The starting design is a nanobody modelled against an Imm1 family immunity protein from Polymorphospora. Its three CDR loops lie across the target's strands and adjoining loops, while CDR and framework residues gather around a tryptophan in one target loop.

Target: MKFAVQWGRNAAVPVATVEELDTVLDHITDERRPQMVNLFNPDHGDPWDEQRILQIGLGNPDRSFAYLDPDQVWAVDPTLEPASEPIWFNYGGTPTEYSTARTRIHPATARQAARDFLTTDGQRPGHIDWQPMTGQV

Starting nanobody: QVKLEESGGGLVQAGGSLRLSCAASGRTFIIKAMGWFRQTPGKERELVAAINWFGAVTHYADSVKGRFTISRDNAKSTVYLQMNSLKPEDTAVYYCAARAGFREKIYWGPGTQVTVSS

Predicted starting complex, target first:
Amino acid sequence: MKFAVQWGRNAAVPVATVEELDTVLDHITDERRPQMVNLFNPDHGDPWDEQRILQIGLGNPDRSFAYLDPDQVWAVDPTLEPASEPIWFNYGGTPTEYSTARTRIHPATARQAARDFLTTDGQRPGHIDWQPMTGQV
Amino acid sequence: QVKLEESGGGLVQAGGSLRLSCAASGRTFIIKAMGWFRQTPGKERELVAAINWFGAVTHYADSVKGRFTISRDNAKSTVYLQMNSLKPEDTAVYYCAARAGFREKIYWGPGTQVTVSS
Repeated sequence: MKFAVQWGRNAAVPVATVEELDTVLDHITDERRPQMVNLFNPDHGDPWDEQRILQIGLGNPDRSFAYLDPDQVWAVDPTLEPASEPIWFNYGGTPTEYSTARTRIHPATARQAARDFLTTDGQRPGHIDWQPMTGQV
Repeated sequence: QVKLEESGGGLVQAGGSLRLSCAASGRTFIIKAMGWFRQTPGKERELVAAINWFGAVTHYADSVKGRFTISRDNAKSTVYLQMNSLKPEDTAVYYCAARAGFREKIYWGPGTQVTVSS
């Protein structure tokens, strides 16, 4: 099991265990700058046709997102109302506004989704509601 | 909402080298993957090389492995195709392409001619 974590303009960092994953995600969170973080297996899938990528938001204290490509689904906590304003995350070096419909999970939920994605070798994380939302970023 | 501009094509002797560049502009943060395709008259466009936008994971057609290298400039929205040890059969129009995701539109550049003389 070999995954990689990528954020901002940084080179991807390999992770093989939940402990290694959590260490990297803690580092990103401690910077206190909201980041979109990519999690993927660099050896799985053709980058043009299909590569499974989990994207999560880290660094905002209250709200986050989780998006799974190519499924085009976003995690939603049905008990968490949409925020009053869009939330910014740094997408590959570019501050990017995420809609209130897409930022409907807590950071802890995003972290658990990342762990589940790694431990299932890239399967859709369970125990989370996923809603299809396309063409709205 | 993404525009691609290619450069670097031309005429070269067999065994020579060329470097193609493709600059992306517009909503480039939506790009998931970029690739180079080529087409000769009467044939379907074929994938030559692809790269994911953020992790530098690459894929190559068998016919170009070991001779061509795709790369990206992290500071610019630009991908490159370094073509070494060129053969006459590499003669084609080369197209840069960008893909925003599954079911998303593929964005194409206008194409640049590469001609390899024997």

All structures and effects here are computed, and none has experimental confirmation. Numbering is sequential along each chain rather than by an antibody scheme.

That tryptophan is target W48, surrounded by binder A33, F37, A97, R99 and I106. Each mutant is built on and compared with the reference, meaning the best design so far.

The first mutant combines F29L, V57Y, A97R and R99A. Binder F29 rests on target Y91 and T96, V57 on target F40, P42 and P47, and the other two on target W48. This variant is predicted to bind far less tightly than the reference. It has no reliable pose, but crowding W48 and losing the hydrogen bond from R99 to its backbone are plausible causes.

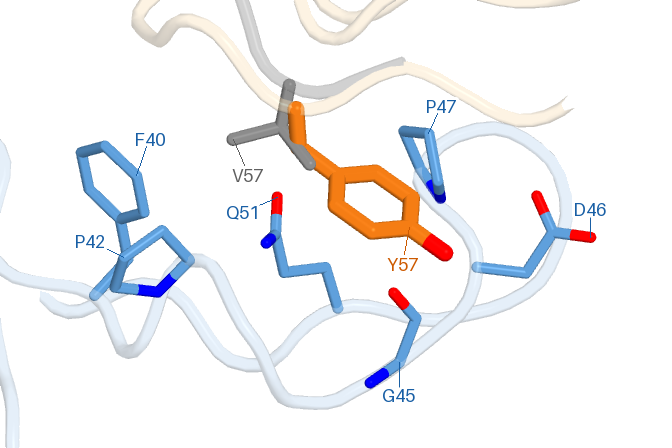
V57Y overlaid on the earlier pose near target F40, P42 and P47, with the old side chain gray, the new one orange and target residues blue. Dashes in these pictures mark polar contacts in a single prediction; the description keeps to bonds found in a majority of the models.

Next come F29I, N52G, F54E and G101R. Besides the F29 contacts, binder N52 hydrogen-bonds to target Q51, F54 covers target Q6, N38, F40 and I53, and G101 grazes target D69 and Q72. Following these replacements, the binder is expected to hold less tightly. Its placement is uncertain, though a carboxylate probably suits that partly hydrophobic patch poorly.

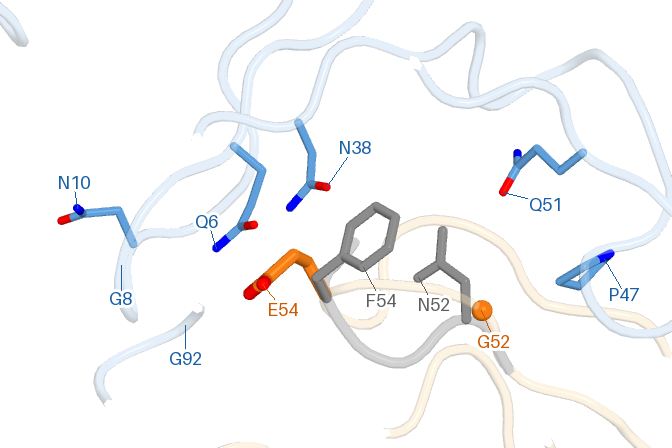
F54E and N52G overlaid on the earlier pose near target Q6, N38 and Q51.

F54S with R99D changes both the CDR2 ring on that patch and the CDR3 arginine against target W48. The modelled complex is likely looser, with no dependable geometry. Both side chains get shorter, so lost packing at either could be responsible.

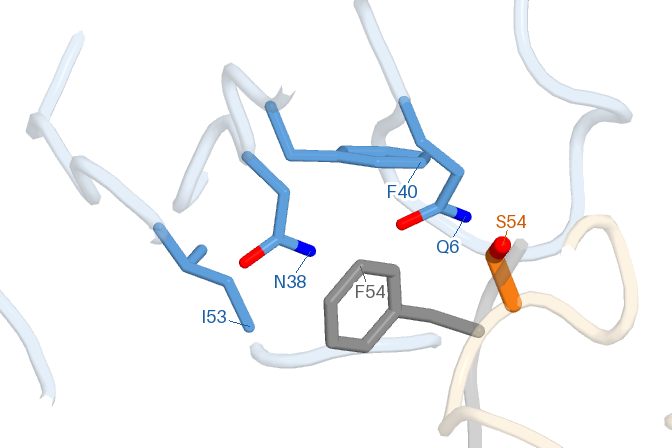
F54S overlaid on the earlier pose near target Q6, N38, F40 and I53.

F54I alone swaps the ring beside target F40 and I53 for a branched aliphatic group. The predicted interaction suffers. No clear pose emerges, but hydrophobicity alone seems insufficient here.

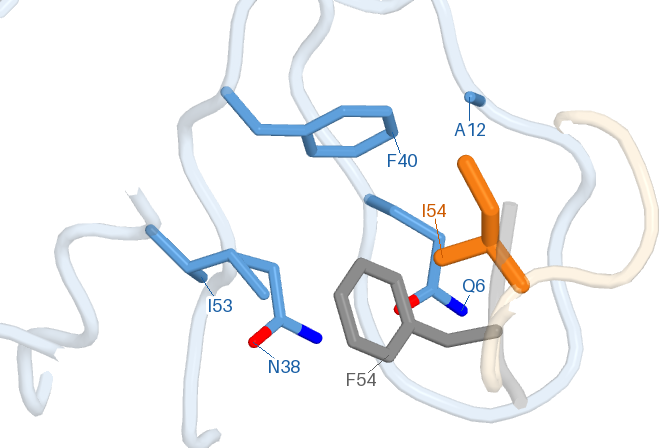
F54I overlaid on the earlier pose near target Q6, N38, F40 and I53.

In CDR1, F29Y and K32W alter the ring on target Y91 and the lysine salt-bridged to target D69. Where they are made, computed affinity slips. The new contacts are unresolved, although tryptophan cannot keep the salt bridge, which may contribute.

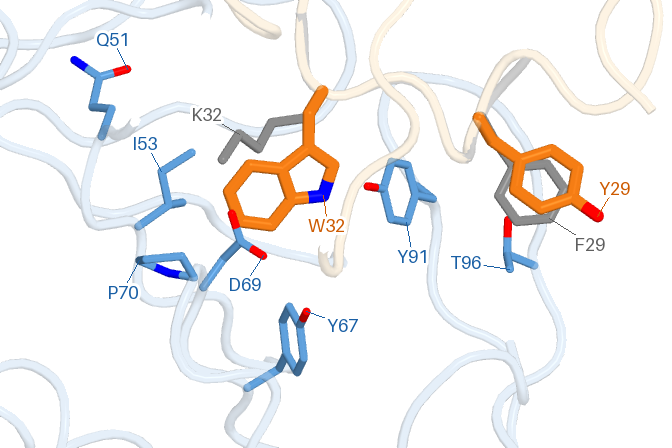
K32W and F29Y overlaid on the earlier pose near target D69, Y91 and T96.

Another mutant carries G35R, R99F, R103H and I106V. Binder R99 and I106 press against target W48, G35 just reaches it, and R103 brushes target Q72. This variant is predicted to bind much less tightly and cannot be placed reliably. Three replacements border the tryptophan, so disruption of its pocket is a reasonable guess.

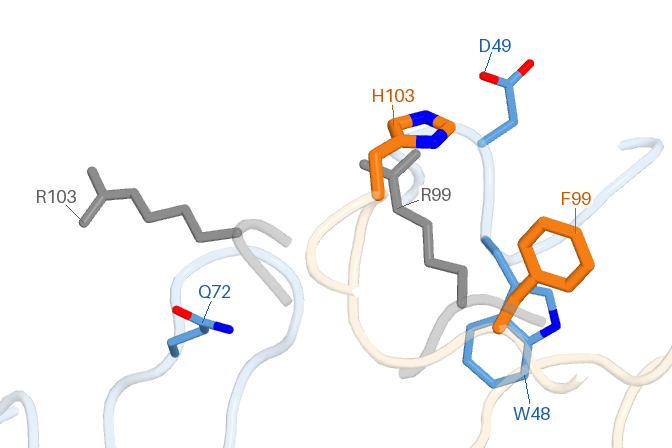
R99F and R103H with target W48, D49 and Q72.

A97M and F102M replace an alanine against target W48 and a ring on target P70. Following these, binding is expected to be far weaker. Without a trustworthy pose, crowding at 97 cannot be separated from loss of the ring at 102.

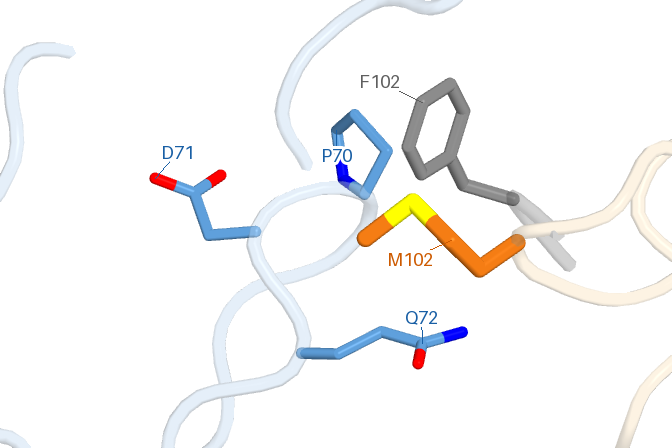
F102M with target P70, D71 and Q72.

R103D, still on the starting design, reverses a CDR3 charge that only skims target Q72. The modelled complex is likely tighter, and this becomes the reference. D103 itself makes only glancing contact with target Q72 and G135, but binder I30 gains target Y91, and binder F102 gains target Y91 and V137. The benefit looks indirect, perhaps through how the loop settles.

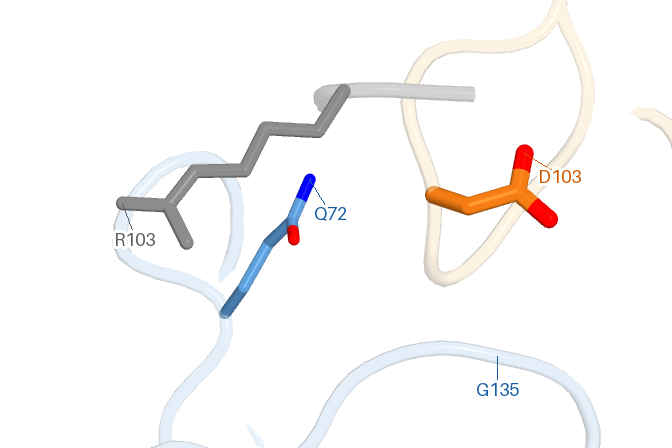
R103D near target Q72 and G135, with the old binder overlaid on the new pose.

F54L replaces a ring that now sits on target Q6 and N38. The predicted interaction suffers badly, and no firm pose remains. This arrangement appears to depend on the ring's broad, flat face.

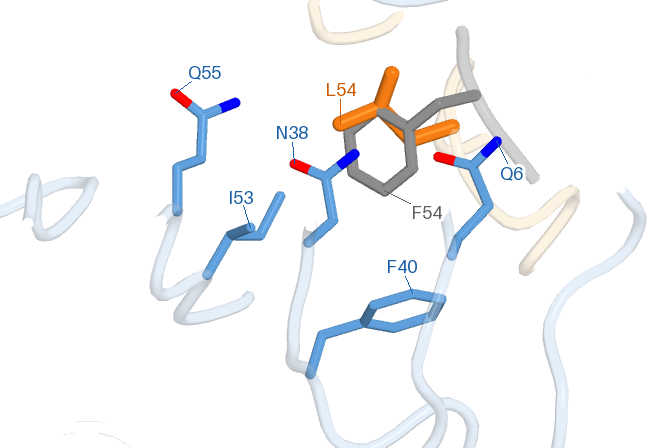
F54L with target Q6, N38, F40 and I53.

I51F, F54W, H59A and F102M come together. Binder I51 grazes target P47, F54 meets target Q6 and N38, H59 lies on target D46 and P47, and F102 contacts target Y67, W74, Y91 and V137. Computed affinity falls steeply. The pose is undetermined, and either added bulk in CDR2 or the loss of two rings could be at fault.

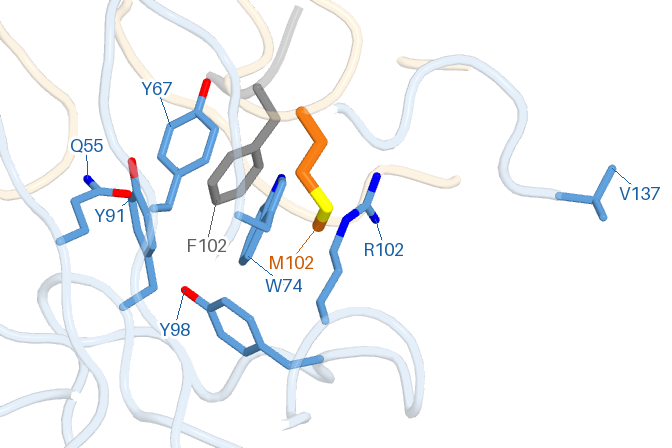
F102M with target Y67, W74, Y91 and V137.

A33Y, A50V, A98M and D103Y all add bulk. Binder A33 sits against target W48, A50 and A98 lightly touch it, and D103 skims target Q72 and G135. The variant is predicted to bind far less tightly. No convincing pose shows why, but the space around the tryptophan may be overfilled.

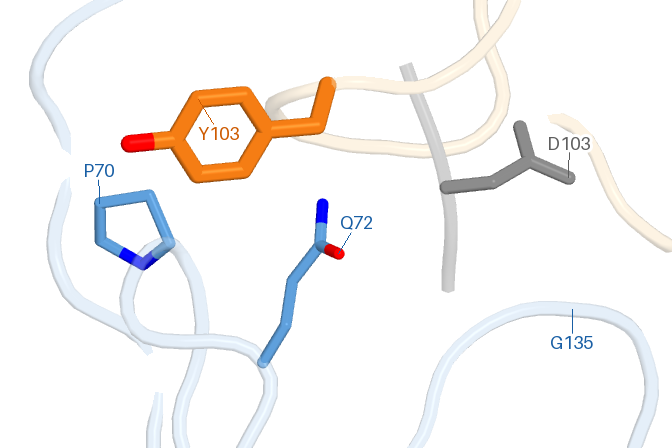
D103Y overlaid on the earlier pose near target P70, Q72 and G135.

I30F enlarges a CDR1 residue resting on target Y91. Following it, the binder is expected to hold about as tightly as the reference, which is kept. F30 only brushes Y91, suggesting that close packing from this position matters little.

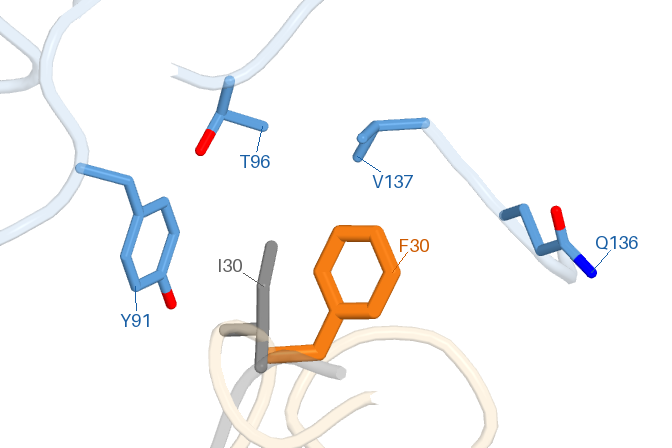
I30F with target Y91, T96, Q136 and V137.

G101F and F102Y change a glycine with no steady target contact and the ring among target Y67, W74, Y91 and V137. The modelled complex is likely much tighter, and both replacements are carried forward. The pose shifts, with F101 lying on target I53, Q55 and D69. Y102 keeps those four neighbours and hydrogen-bonds to target Q55, with a backbone hydrogen bond to target Y67. Binder F29 gains packing on target Y91, T94 and T96, while binder I30, K32 and V57 each lose some. Wider coverage of the strands probably explains the gain, though neither replacement is isolated.

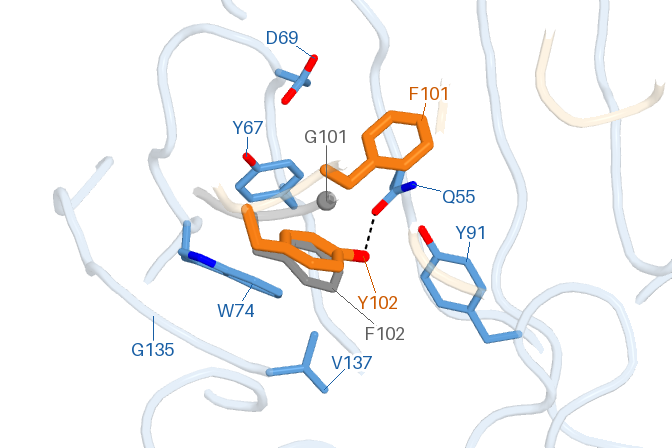
F102Y and G101F with target Q55, Y67, D69, W74 and Y91.

F54L is now made on this reference, where the ring touches target Q6, A12 and F40. The predicted interaction suffers. L54 keeps Q6 and F40 but loses A12, and binder K32 and R99 lose their salt bridges to target E50. The smaller side chain may alter the seating beyond its own patch.

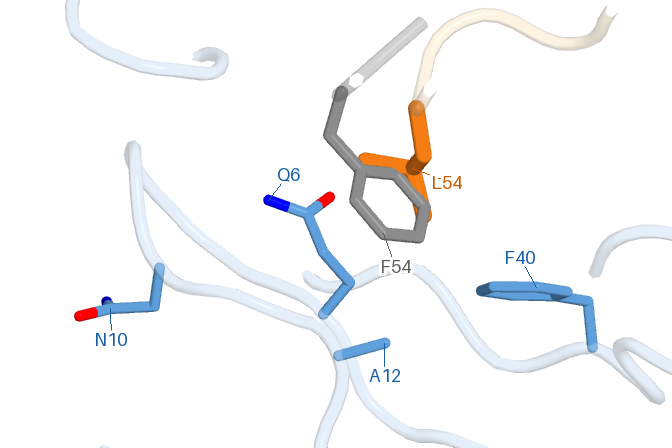
F54L with target Q6, N10, A12 and F40.

M34V changes a CDR1 residue that scarcely reaches target W48. Where it is made, computed affinity slips. V34 is just as peripheral, but despite some new packing elsewhere, binder F29 loses target T96, K32 its salt bridge to target E50, and W53 its hydrogen bond to target Q6. The methionine may support the loop from within.

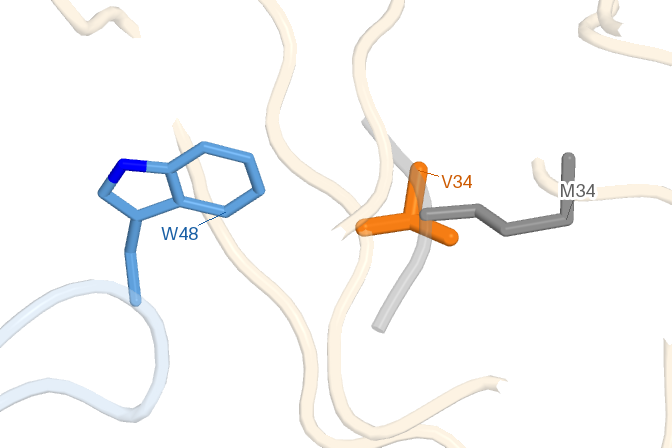
M34V with target W48.

N52D, F54L, Y102H and E104S are combined next. Binder N52 and E104 graze target P47 and Q72 respectively, F54 covers target Q6, A12 and F40, and Y102 bonds to target Q55 amid the aromatic cluster. This variant is predicted to bind more tightly and becomes the reference. H102 keeps the cluster and the Q55 bond, adding a hydrogen bond to target Y91 and a backbone one to target D69. D52 and S104 stay marginal, and L54 retains only Q6. The histidine's bonds may outweigh a cost from leucine, but the four effects cannot be separated.

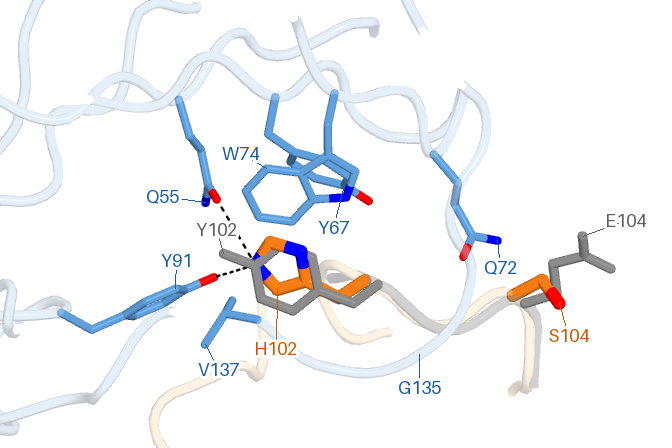
Y102H and E104S with target Q55, Y67, Q72, W74 and Y91.

R99K and H102Q replace that histidine and the arginine contacting target W48 and E50. Following them, the binder is expected to hold less tightly. K99 keeps the hydrogen bond and salt bridge but loses packing on E50. Q102 gains target Q136 and a bond to the backbone of target V137, yet loses target Y91. Either loss could outweigh the added contacts.

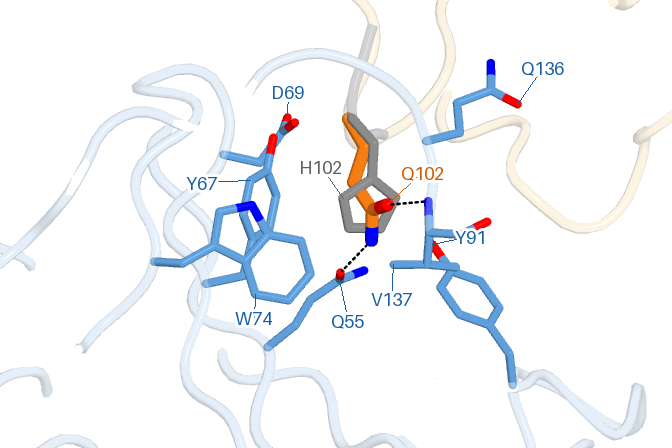
H102Q with target Q55, Y67, Y91, Q136 and V137.

The best design overall therefore carries N52D, F54L, G101F, F102H, R103D and E104S, and is predicted to bind far more tightly than the start, in a confidently modelled pose.

Final nanobody: QVKLEESGGGLVQAGGSLRLSCAASGRTFIIKAMGWFRQTPGKERELVAAIDWLGAVTHYADSVKGRFTISRDNAKSTVYLQMNSLKPEDTAVYYCAARAFHDSKIYWGPGTQVTVSS

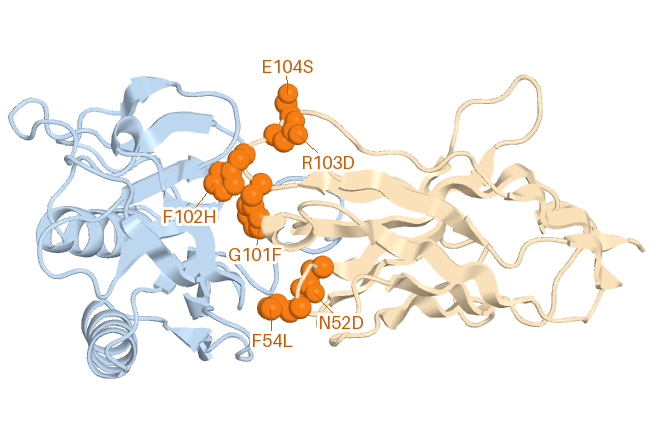
The final complex, with the target pale blue, the binder pale orange and side chains that differ from the start as orange spheres.

For this target, the predictions favor a CDR3 that covers the strands: phenylalanine at binder 101 against target I53 and D69, and a hydrogen-bonding ring, histidine or tyrosine, at 102 among target Q55, Y67, W74, Y91 and V137. Aspartate is preferred to arginine at binder 103. The best design also keeps binder F37, A50, A97, R99 and I106 around target W48, binder K32 and R99 paired with target carboxylates, binder F29 on target Y91, and binder W53 on target N38, F40 and I53.

At binder 54, phenylalanine beats every single replacement tried, and leucine survives only alongside other changes. The predictions argue against valine at binder 34. They also discourage methionine at 102, replacing R99 and adding bulk around target W48, although those three lessons rest on combined replacements.